The target is a DUF7344 domain-containing protein from Halopelagius longus, or possibly one domain of it. Its binding site is mostly helical and combines exposed hydrophobic side chains with several arginines.

Target sequence: MKETEAFRVLGSADRQILLHELVRADEGMAEEELARRVAARRHRTSPDSLGEEDIERAHIRLAHFHFPLLRDLRIIEQNEDEVCLTESERRDQLLEAAAELDEWPYALPYSSRPRGSE

Starting design, a 92-residue minibinder: SKKEKEKKKKKKQLQLMKKINDIFEDIVEEEPDDKELAKQLDKILELAAKMKPEFLEEPIELLRKLKKNASDEVKELFKEAIEPLKEMMKKN

This is the structural model for those sequences.
Amino acid sequence: MKETEAFRVLGSADRQILLHELVRADEGMAEEELARRVAARRHRTSPDSLGEEDIERAHIRLAHFHFPLLRDLRIIEQNEDEVCLTESERRDQLLEAAAELDEWPYALPYSSRPRGSE
Amino acid sequence: SKKEKEKKKKKKQLQLMKKINDIFEDIVEEEPDDKELAKQLDKILELAAKMKPEFLEEPIELLRKLKKNASDEVKELFKEAIEPLKEMMKKN
């Protein structure tokens, strides 16, 4: 992966959040759930203050702006309404670049891990 | 150290890209009218003028994509933003 390609991917707060959520999920994630997590982390809102409008706006950004870029660069794969990271050298190189730059814009240790019955 | 200075420069460029992409995200999400779109494109140009030329390819590609799907009237606004970016990119 070219350095400029990694900078393009990492040059968006939305894209950094969605990539981190997909790394933590390990398996894929439904697009709407990903949009919910992006919206929550982008605005640091409580779960009770997230409305359908907030999720829809994030989903529009993902579907029309971020997913096309990430698919073209072969960082994600989409199947129906599910999104996952590719298992590829390109993904690994991207994650190394992100770590080297300390460019994960979230610092909420609890935001991406589900708790048991919840 | 040299590595810390280079990393700081890269981070500053990345922050400019993030600001530009936030504007693009607003354009896609809100579908602004022509007046608001022109203001947003002017802001993109202002931020892009602070970037290294090698990072300008993405904003140009995004504008071309938006232009392709825009009405004929709106296409002209995107064209007017693309030309200055192409000139900035040629100034190595």
């Amino acid at each position: 992966m070219k350095e400029t390609e990694a900078f393009r991917v990492l040059g968006s707060a939305d894209r950094q959040i969605l990539l981190h959520e997909l790394v933590r999920a390990d398996e894929g994630m439904a697009e709407e759930e990903l949009a919910r997590r992006v919206a929550a982390r982008r605005h640091r809102t409580s779960p009770d203050s997230l409305g359908e409008e907030d999720i829809e706006r994030a989903h529009i950004r993902l579907a029309h702006f971020h997913f096309p870029l990430l698919r073209d660069l072969r960082i994600i794969e989409q199947n129906e309404d599910e999104v996952c990271l590719t298992e590829s050298e390109r993904r690994d190189q991207l994650l190394e670049a992100a770590a080297e730059l300390d460019e994960w814009p979230y610092a909420l240790p609890y935001s991406s891990r589900p708790r048991g019955s919840e | 150290s040299k590595k810390e200075k280079e990393k700081k420069k890269k981070k500053k460029q990345l922050q400019l890209m993030k600001k530009i992409n936030d504007i693009f995200e607003d354009i896609v999400e809100e579908e602004p009218d022509d007046k608001e779109l022109a203001k947003q494109l002017d802001k993109i140009l202002e931020l892009a003028a602070k970037m290294k030329p090698e990072f300008l390819e993405e904003p140009i590609e995004l504008l071309r994509k938006l232009k392709k799907n825009a009405s004929d009237e709106v296409k002209e606004l995107f064209k007017e933003a693309i030309e200055p970016l192409k000139e900035m990119m040629k100034k190595n």

The binder's first and third helices face target Phe7, Gly11 and Phe65, with target Arg8, Arg15, Arg42, Arg57 and Arg61 around them. All structures and effects on binding here are computed rather than measured, and may be mistaken. Each variant edits the current lead, the best binder so far, and is compared with it.

## Variant 1

Problem: What does p.Lys10His + p.Lys11Glu + p.Glu25Asn + p.Glu29Leu do to the starting design?

Solution: Predicted affinity is lower, so the start remains the current lead. Binder Glu25 forms a salt bridge with target Arg42 and hydrogen bonds with target Ser12 and His66, while binder Glu29 pairs with target Arg57 and Arg61. Their neutral replacements still touch the target but lose these bonds, which may explain the decline.

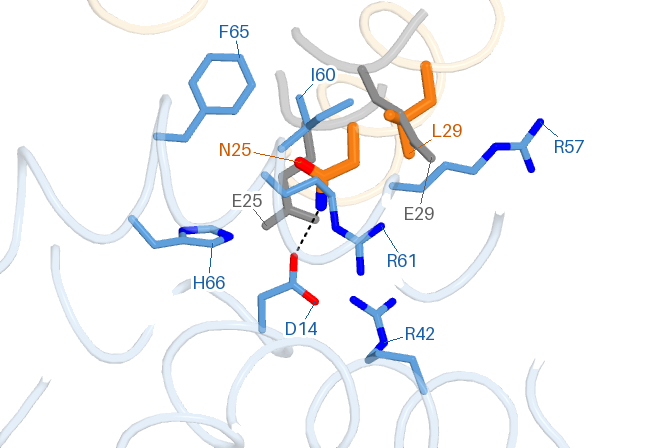
Binder p.Glu25Asn + p.Glu29Leu near target Arg42, Arg57 and Arg61, with old side chains gray, new ones orange and target residues blue. These views use one predicted model apiece and draw its polar contacts as dashes; some don't hold up in repeat predictions, and the text doesn't count them.

## Variant 2

Problem: How does p.Lys10Leu + p.Met17Ala + p.Lys18Ile + p.Phe55Tyr fare?

Solution: It ranks better and becomes the current lead. Binder Leu10 trades a salt bridge with target Glu3 for contact with target Phe7. Binder Ile18 gives up a salt bridge with target Glu103 but stays against target Gly11 and Ser12. Binder Ala17 and Tyr55 keep their predecessors' partners. A snugger hydrophobic fit is plausible, though no single edit can take the credit.

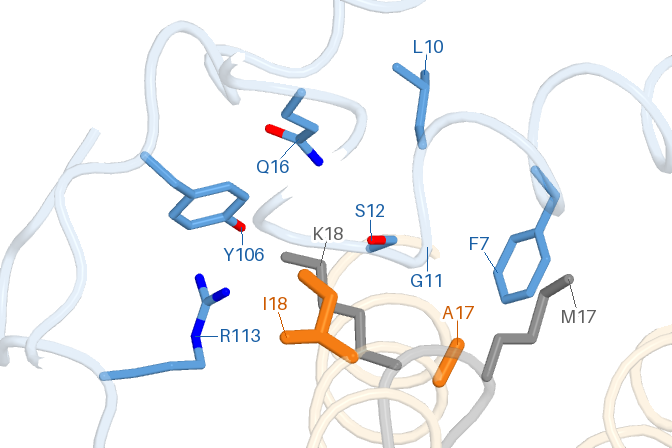
Binder p.Lys18Ile + p.Met17Ala beside target Phe7, Gly11 and Ser12.

## Variant 3

Problem: What follows from p.Lys11Glu + p.Leu14Gln + p.Ile18Phe + p.Asp22Gln?

Solution: The variant ranks far worse and cannot be placed reliably on the target. In the current lead, binder Leu14 nestles among target Phe7, Leu10 and Leu101, while binder Lys11 and Asp22 pair with target Glu103 and Arg42, respectively. Making a hydrophobic contact polar while removing these charge pairs is probably costly.

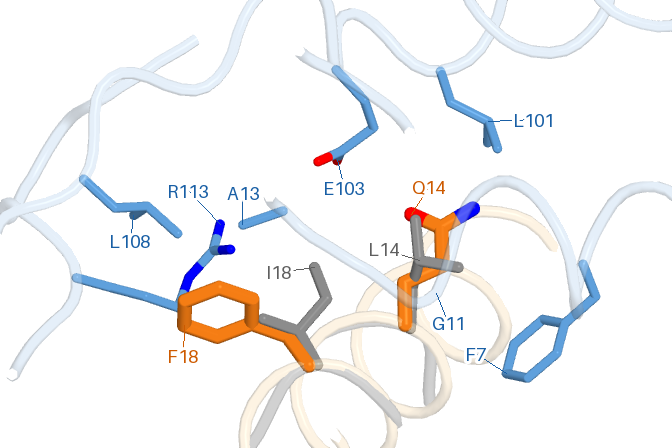
Binder p.Ile18Phe + p.Leu14Gln, overlaid on the current lead's pose, near target Phe7, Gly11 and Leu101.

## Variant 4

Problem: Where does p.Lys7Arg + p.Gln13Asn + p.Ala17Phe + p.Glu29Arg rank?

Solution: It is a far poorer predicted binder, with no dependable bound structure. The old contacts suggest two difficulties: phenylalanine may crowd target Phe7 and Gly11, where binder Ala17 sits, and binder Arg29 would bring positive charge toward target Arg57 and Arg61.

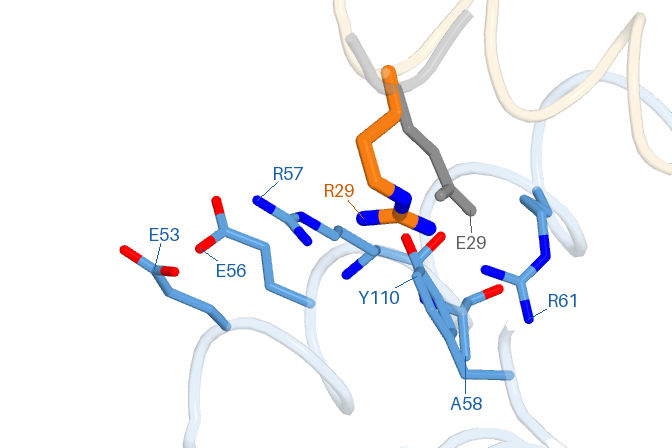
Binder p.Glu29Arg, overlaid on the current lead's pose, near target Arg57 and Arg61.

## Variant 5

Problem: What is the effect of p.Ala17Val + p.Glu25Lys + p.Glu29Phe + p.Glu58Lys?

Solution: Predicted affinity is far lower, and the new contacts are uncertain. In the current lead, the three edited glutamates collectively pair with target Arg8, Arg15, Arg42 and Arg61. Reversing two charges and removing the third likely turns attraction into repulsion.

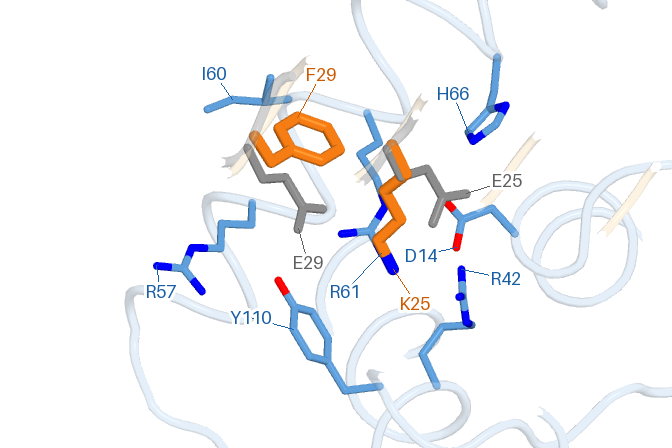
Binder p.Glu25Lys + p.Glu29Phe, overlaid on the current lead's pose, near target Arg42, Arg57 and Arg61.

## Variant 6

Problem: How does p.Gln13Ile + p.Leu14Ile + p.Phe24Tyr + p.Leu62Tyr compare?

Solution: It ranks far worse, with no convincing placement. Before the edits, binder Gln13 and Leu14 touch target Phe7, and binder Leu62 rests against target Phe65. No charge changes, so altered branching or bulk may be responsible, but the contacts do not identify the cause.

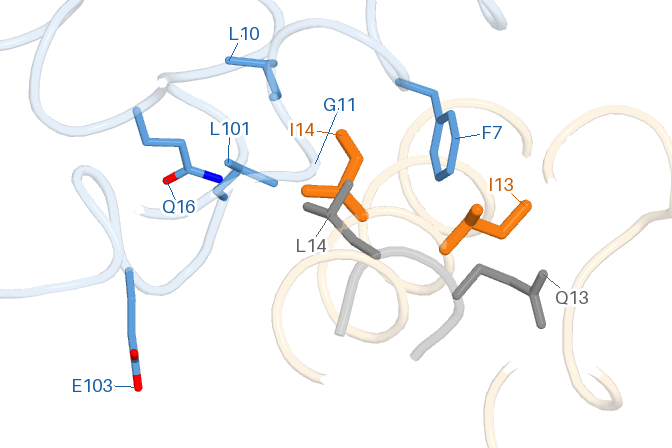
Binder p.Leu14Ile + p.Gln13Ile beside target Phe7, Leu10 and Leu101.

## Variant 7

Problem: What happens with p.Gln15Asn + p.Asp22Glu + p.Glu25Gln + p.Glu61Ala?

Solution: Predicted affinity is about the same, and the current lead stays. Binder Glu22 preserves the salt bridge to target Arg42, while binder Ala61 drops the one to target Arg8. Binder Gln25 loses salt bridges to target Arg42 and Arg61, but touches target Phe65 and removes a negative charge near target Asp14. These effects may offset one another.

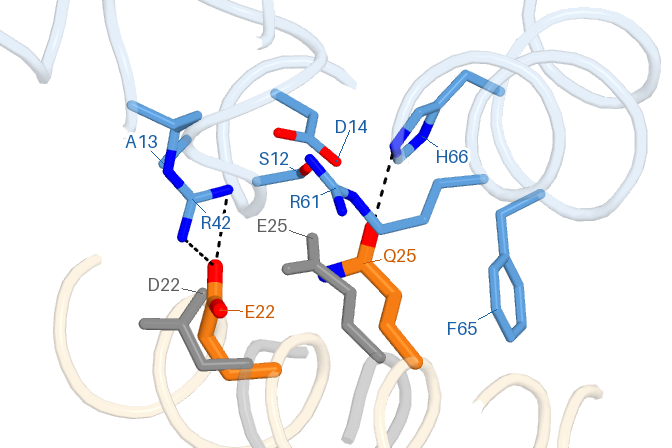
Binder p.Glu25Gln + p.Asp22Glu near target Asp14, Arg42, Arg61 and Phe65.

## Variant 8

Problem: What should we expect from p.Ala17Arg + p.Glu29Asn?

Solution: The variant is predicted to bind much more weakly. Binder Asn29 loses the salt bridge to target Arg61. Binder Arg17 still touches target Phe7 and Gly11, but binder Ile18 loses its backbone hydrogen bond to that glycine, and binder Glu58 its salt bridge to target Arg8. The long, charged arginine may disturb how the binder sits.

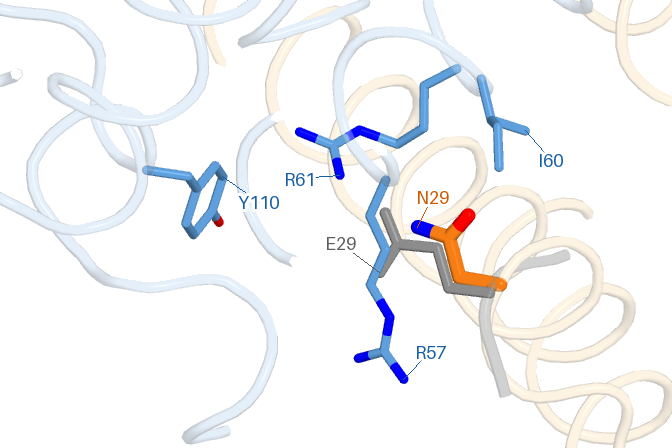
Binder p.Glu29Asn beside target Arg57, Ile60 and Arg61.

## Variant 9

Problem: How does the design respond to p.Ala17Lys + p.Glu25Trp + p.Glu29Leu + p.Tyr55Glu?

Solution: It becomes a far poorer predicted binder, whose bound arrangement is unresolved. Binder Ala17 and Tyr55 both touch target Phe7 in the current lead, and charged replacements probably suit that ring poorly. The acids that pair with target Arg61 also disappear.

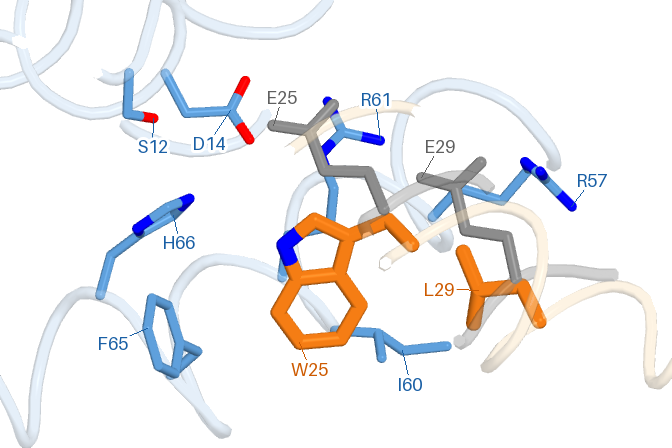
Binder p.Glu25Trp + p.Glu29Leu, overlaid on the current lead's pose, near target Arg57, Arg61 and Phe65.

## Variant 10

Problem: What comes of p.Leu14Met + p.Glu54Lys + p.Glu61Ala + p.Lys65Met?

Solution: It ranks about level and is not carried forward. Binder Met14 loses contact with target Leu101, whereas binder Lys54 gains a salt bridge to target Glu3. Binder Met65 swaps a hydrogen bond to the backbone of target His64 for contact with target Phe65, and binder Glu57 replaces Glu61 in pairing with target Arg8. Gains and losses appear to balance.

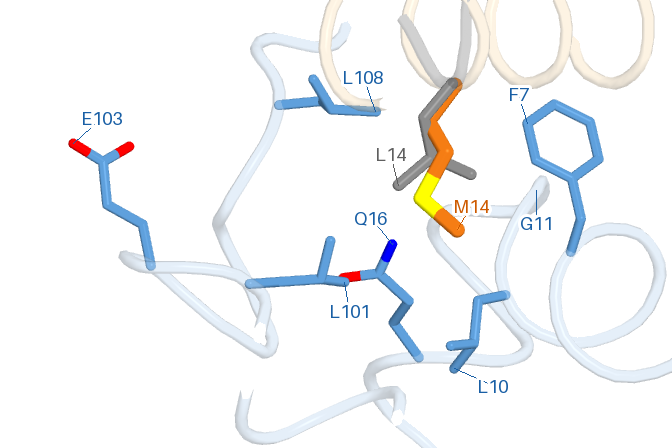
Binder p.Leu14Met near target Phe7, Leu10 and Leu101.

## Variant 11

Problem: Where does p.Ala17Ile + p.Tyr55Gln leave the design?

Solution: Predicted affinity is much lower, and no trustworthy complex emerges. Both original binder residues touch target Phe7. Branched isoleucine may fit badly against that ring and target Gly11, while glutamine removes an aromatic partner; the two effects cannot be separated.

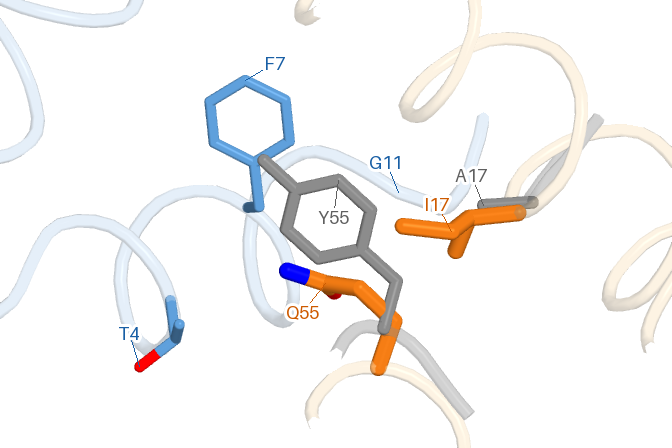
Binder p.Ala17Ile + p.Tyr55Gln beside target Thr4, Phe7 and Gly11.

## Variant 12

Problem: How does p.Lys3Gln + p.Leu14Met + p.Glu29Tyr + p.Glu61Asp perform?

Solution: It ranks worse. Binder Tyr29 lies against target Arg57 and Ile60 but forfeits the salt bridge to target Arg61, and binder Met14 again loses target Leu101. Binder Asp61 keeps a salt bridge to target Arg8, though binder Glu58 loses its own. The new packing apparently cannot cover these losses.

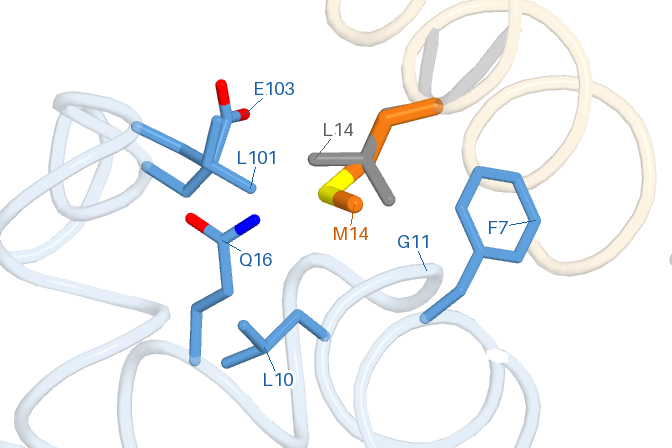
Binder p.Leu14Met with target Phe7, Leu10, Gly11 and Leu101.

## Variant 13

Problem: What results from p.Gln13Asn + p.Glu58Ala?

Solution: This variant is predicted to bind more weakly. Binder Asn13 keeps contact with target Phe7. Binder Ala58 still touches target Arg8, but the salt bridges to target Arg8 and Arg15 are gone, which seems the likelier cause.

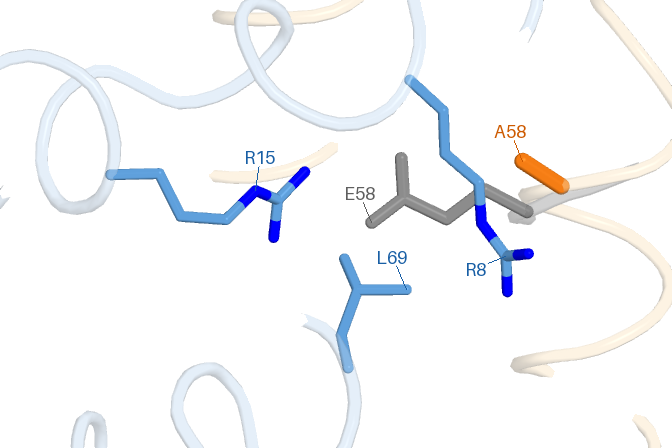
Binder p.Glu58Ala near target Arg8, Arg15 and Leu69.

## Variant 14

Problem: What does p.Asp22Glu + p.Glu61Ala do?

Solution: Predicted affinity is higher, making this the current lead. Both edited positions lose their salt bridges, to target Arg42 and Arg8 respectively. However, binder Glu57 now pairs with target Arg8, and binder Leu66 reaches target Phe65. The binder may settle more favorably, though the contacts explain this only partly. Variant 7 contains the same edits without a gain, suggesting that its additional p.Gln15Asn + p.Glu25Gln cancels the benefit.

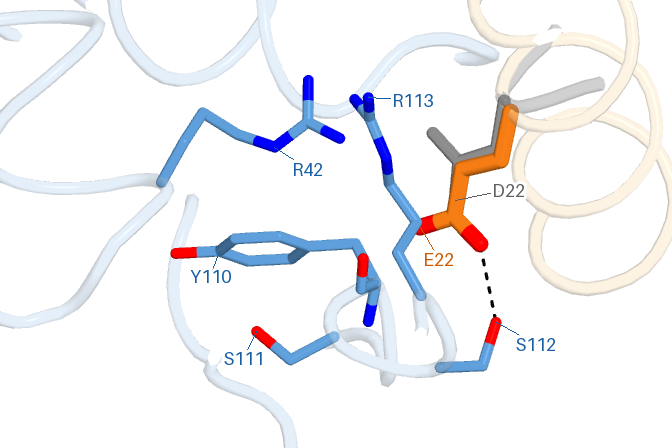
Binder p.Asp22Glu near target Arg42, Tyr110 and Arg113.

## Variant 15

Problem: How does p.Asn21Asp + p.Lys65Met turn out?

Solution: It ranks far worse. Binder Asp21 gains a salt bridge to target Arg42 but loses the hydrogen bond to the backbone of target Gly11, plausibly because aspartate lacks asparagine's amide donor. Binder Met65 loses the bond to target His64. Since that methionine is tolerated in variant 10, suspicion falls mainly on p.Asn21Asp.

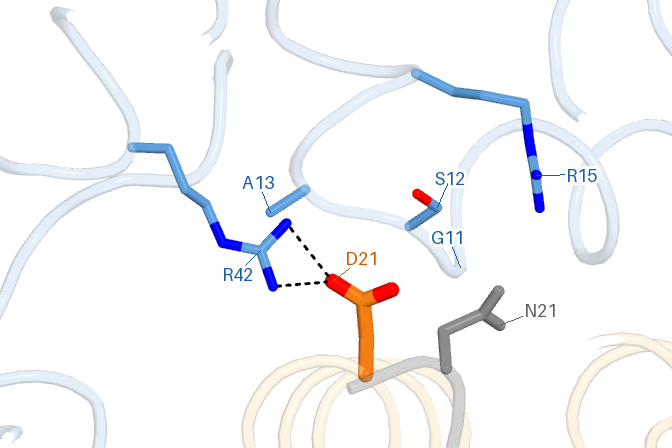
Binder p.Asn21Asp beside target Gly11, Ser12 and Arg42.

## Variant 16

Problem: What is the outcome of p.Leu14Met + p.Phe24Leu?

Solution: The result is a much poorer predicted binder. Binder Met14 loses target Leu101, while binder Leu24 only grazes target Phe65, and binder Glu57 loses its salt bridge to target Arg8. The methionine is tolerated in variant 10, and binder Phe24 has no stable target contact in the current lead, so the size of the drop is unexplained. Perhaps that phenylalanine supports the binder's own fold.

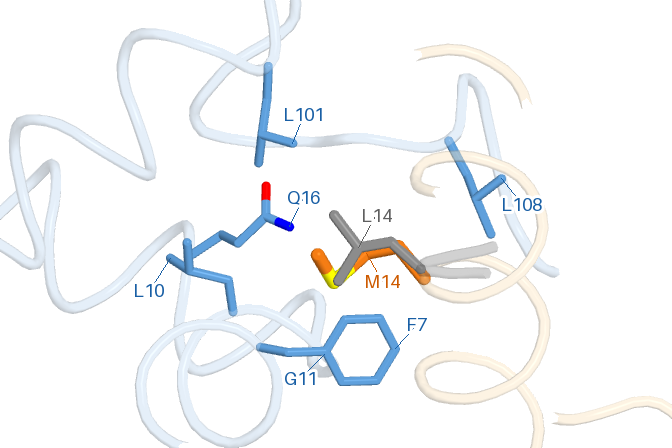
Binder p.Leu14Met alongside target Phe7, Leu10, Leu101 and Leu108.

## What the target wants

The best design is variant 14, which ranks far better than the start and has a confidently predicted interface. It carries p.Lys10Leu + p.Met17Ala + p.Lys18Ile + p.Asp22Glu + p.Phe55Tyr + p.Glu61Ala.

Final sequence: SKKEKEKKKLKKQLQLAIKINEIFEDIVEEEPDDKELAKQLDKILELAAKMKPEYLEEPIALLRKLKKNASDEVKELFKEAIEPLKEMMKKN

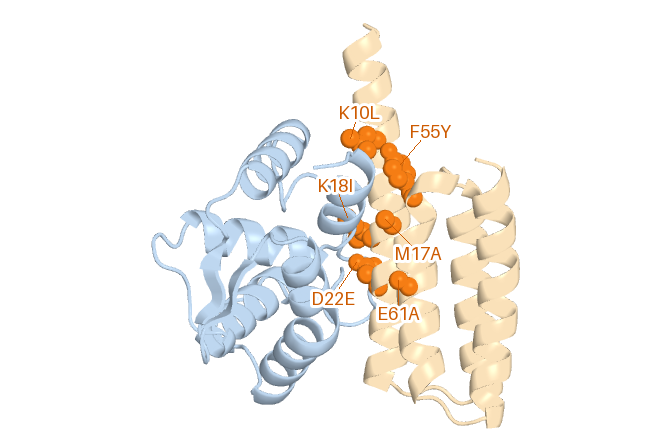
The final complex, with the target pale blue, the binder pale orange and side chains that differ from the start as orange spheres.

The predictions favor a largely hydrophobic cover for target Phe7 and Gly11, built from binder Leu10, Leu14, a small Ala17, Ile18 and an aromatic Tyr55, with a neutral Asn21 hydrogen bonding to the target backbone. Binder Val28, Leu62, Lys65 and Leu66 gather around target Phe65. Acids at binder positions 25, 29, 57 and 58 meet the target's arginines, while binder Lys7 and Lys11 pair with target Asp102. Not every salt bridge is needed, as binder Ala61 shows.

Because edits come in groups, each preference remains an inference. On that basis, the predictions favor a binder that avoids enlarging Ala17, replacing Leu14 or Phe24, charging Asn21, losing the ring at position 55, or removing the negative charge at positions 29 and 58.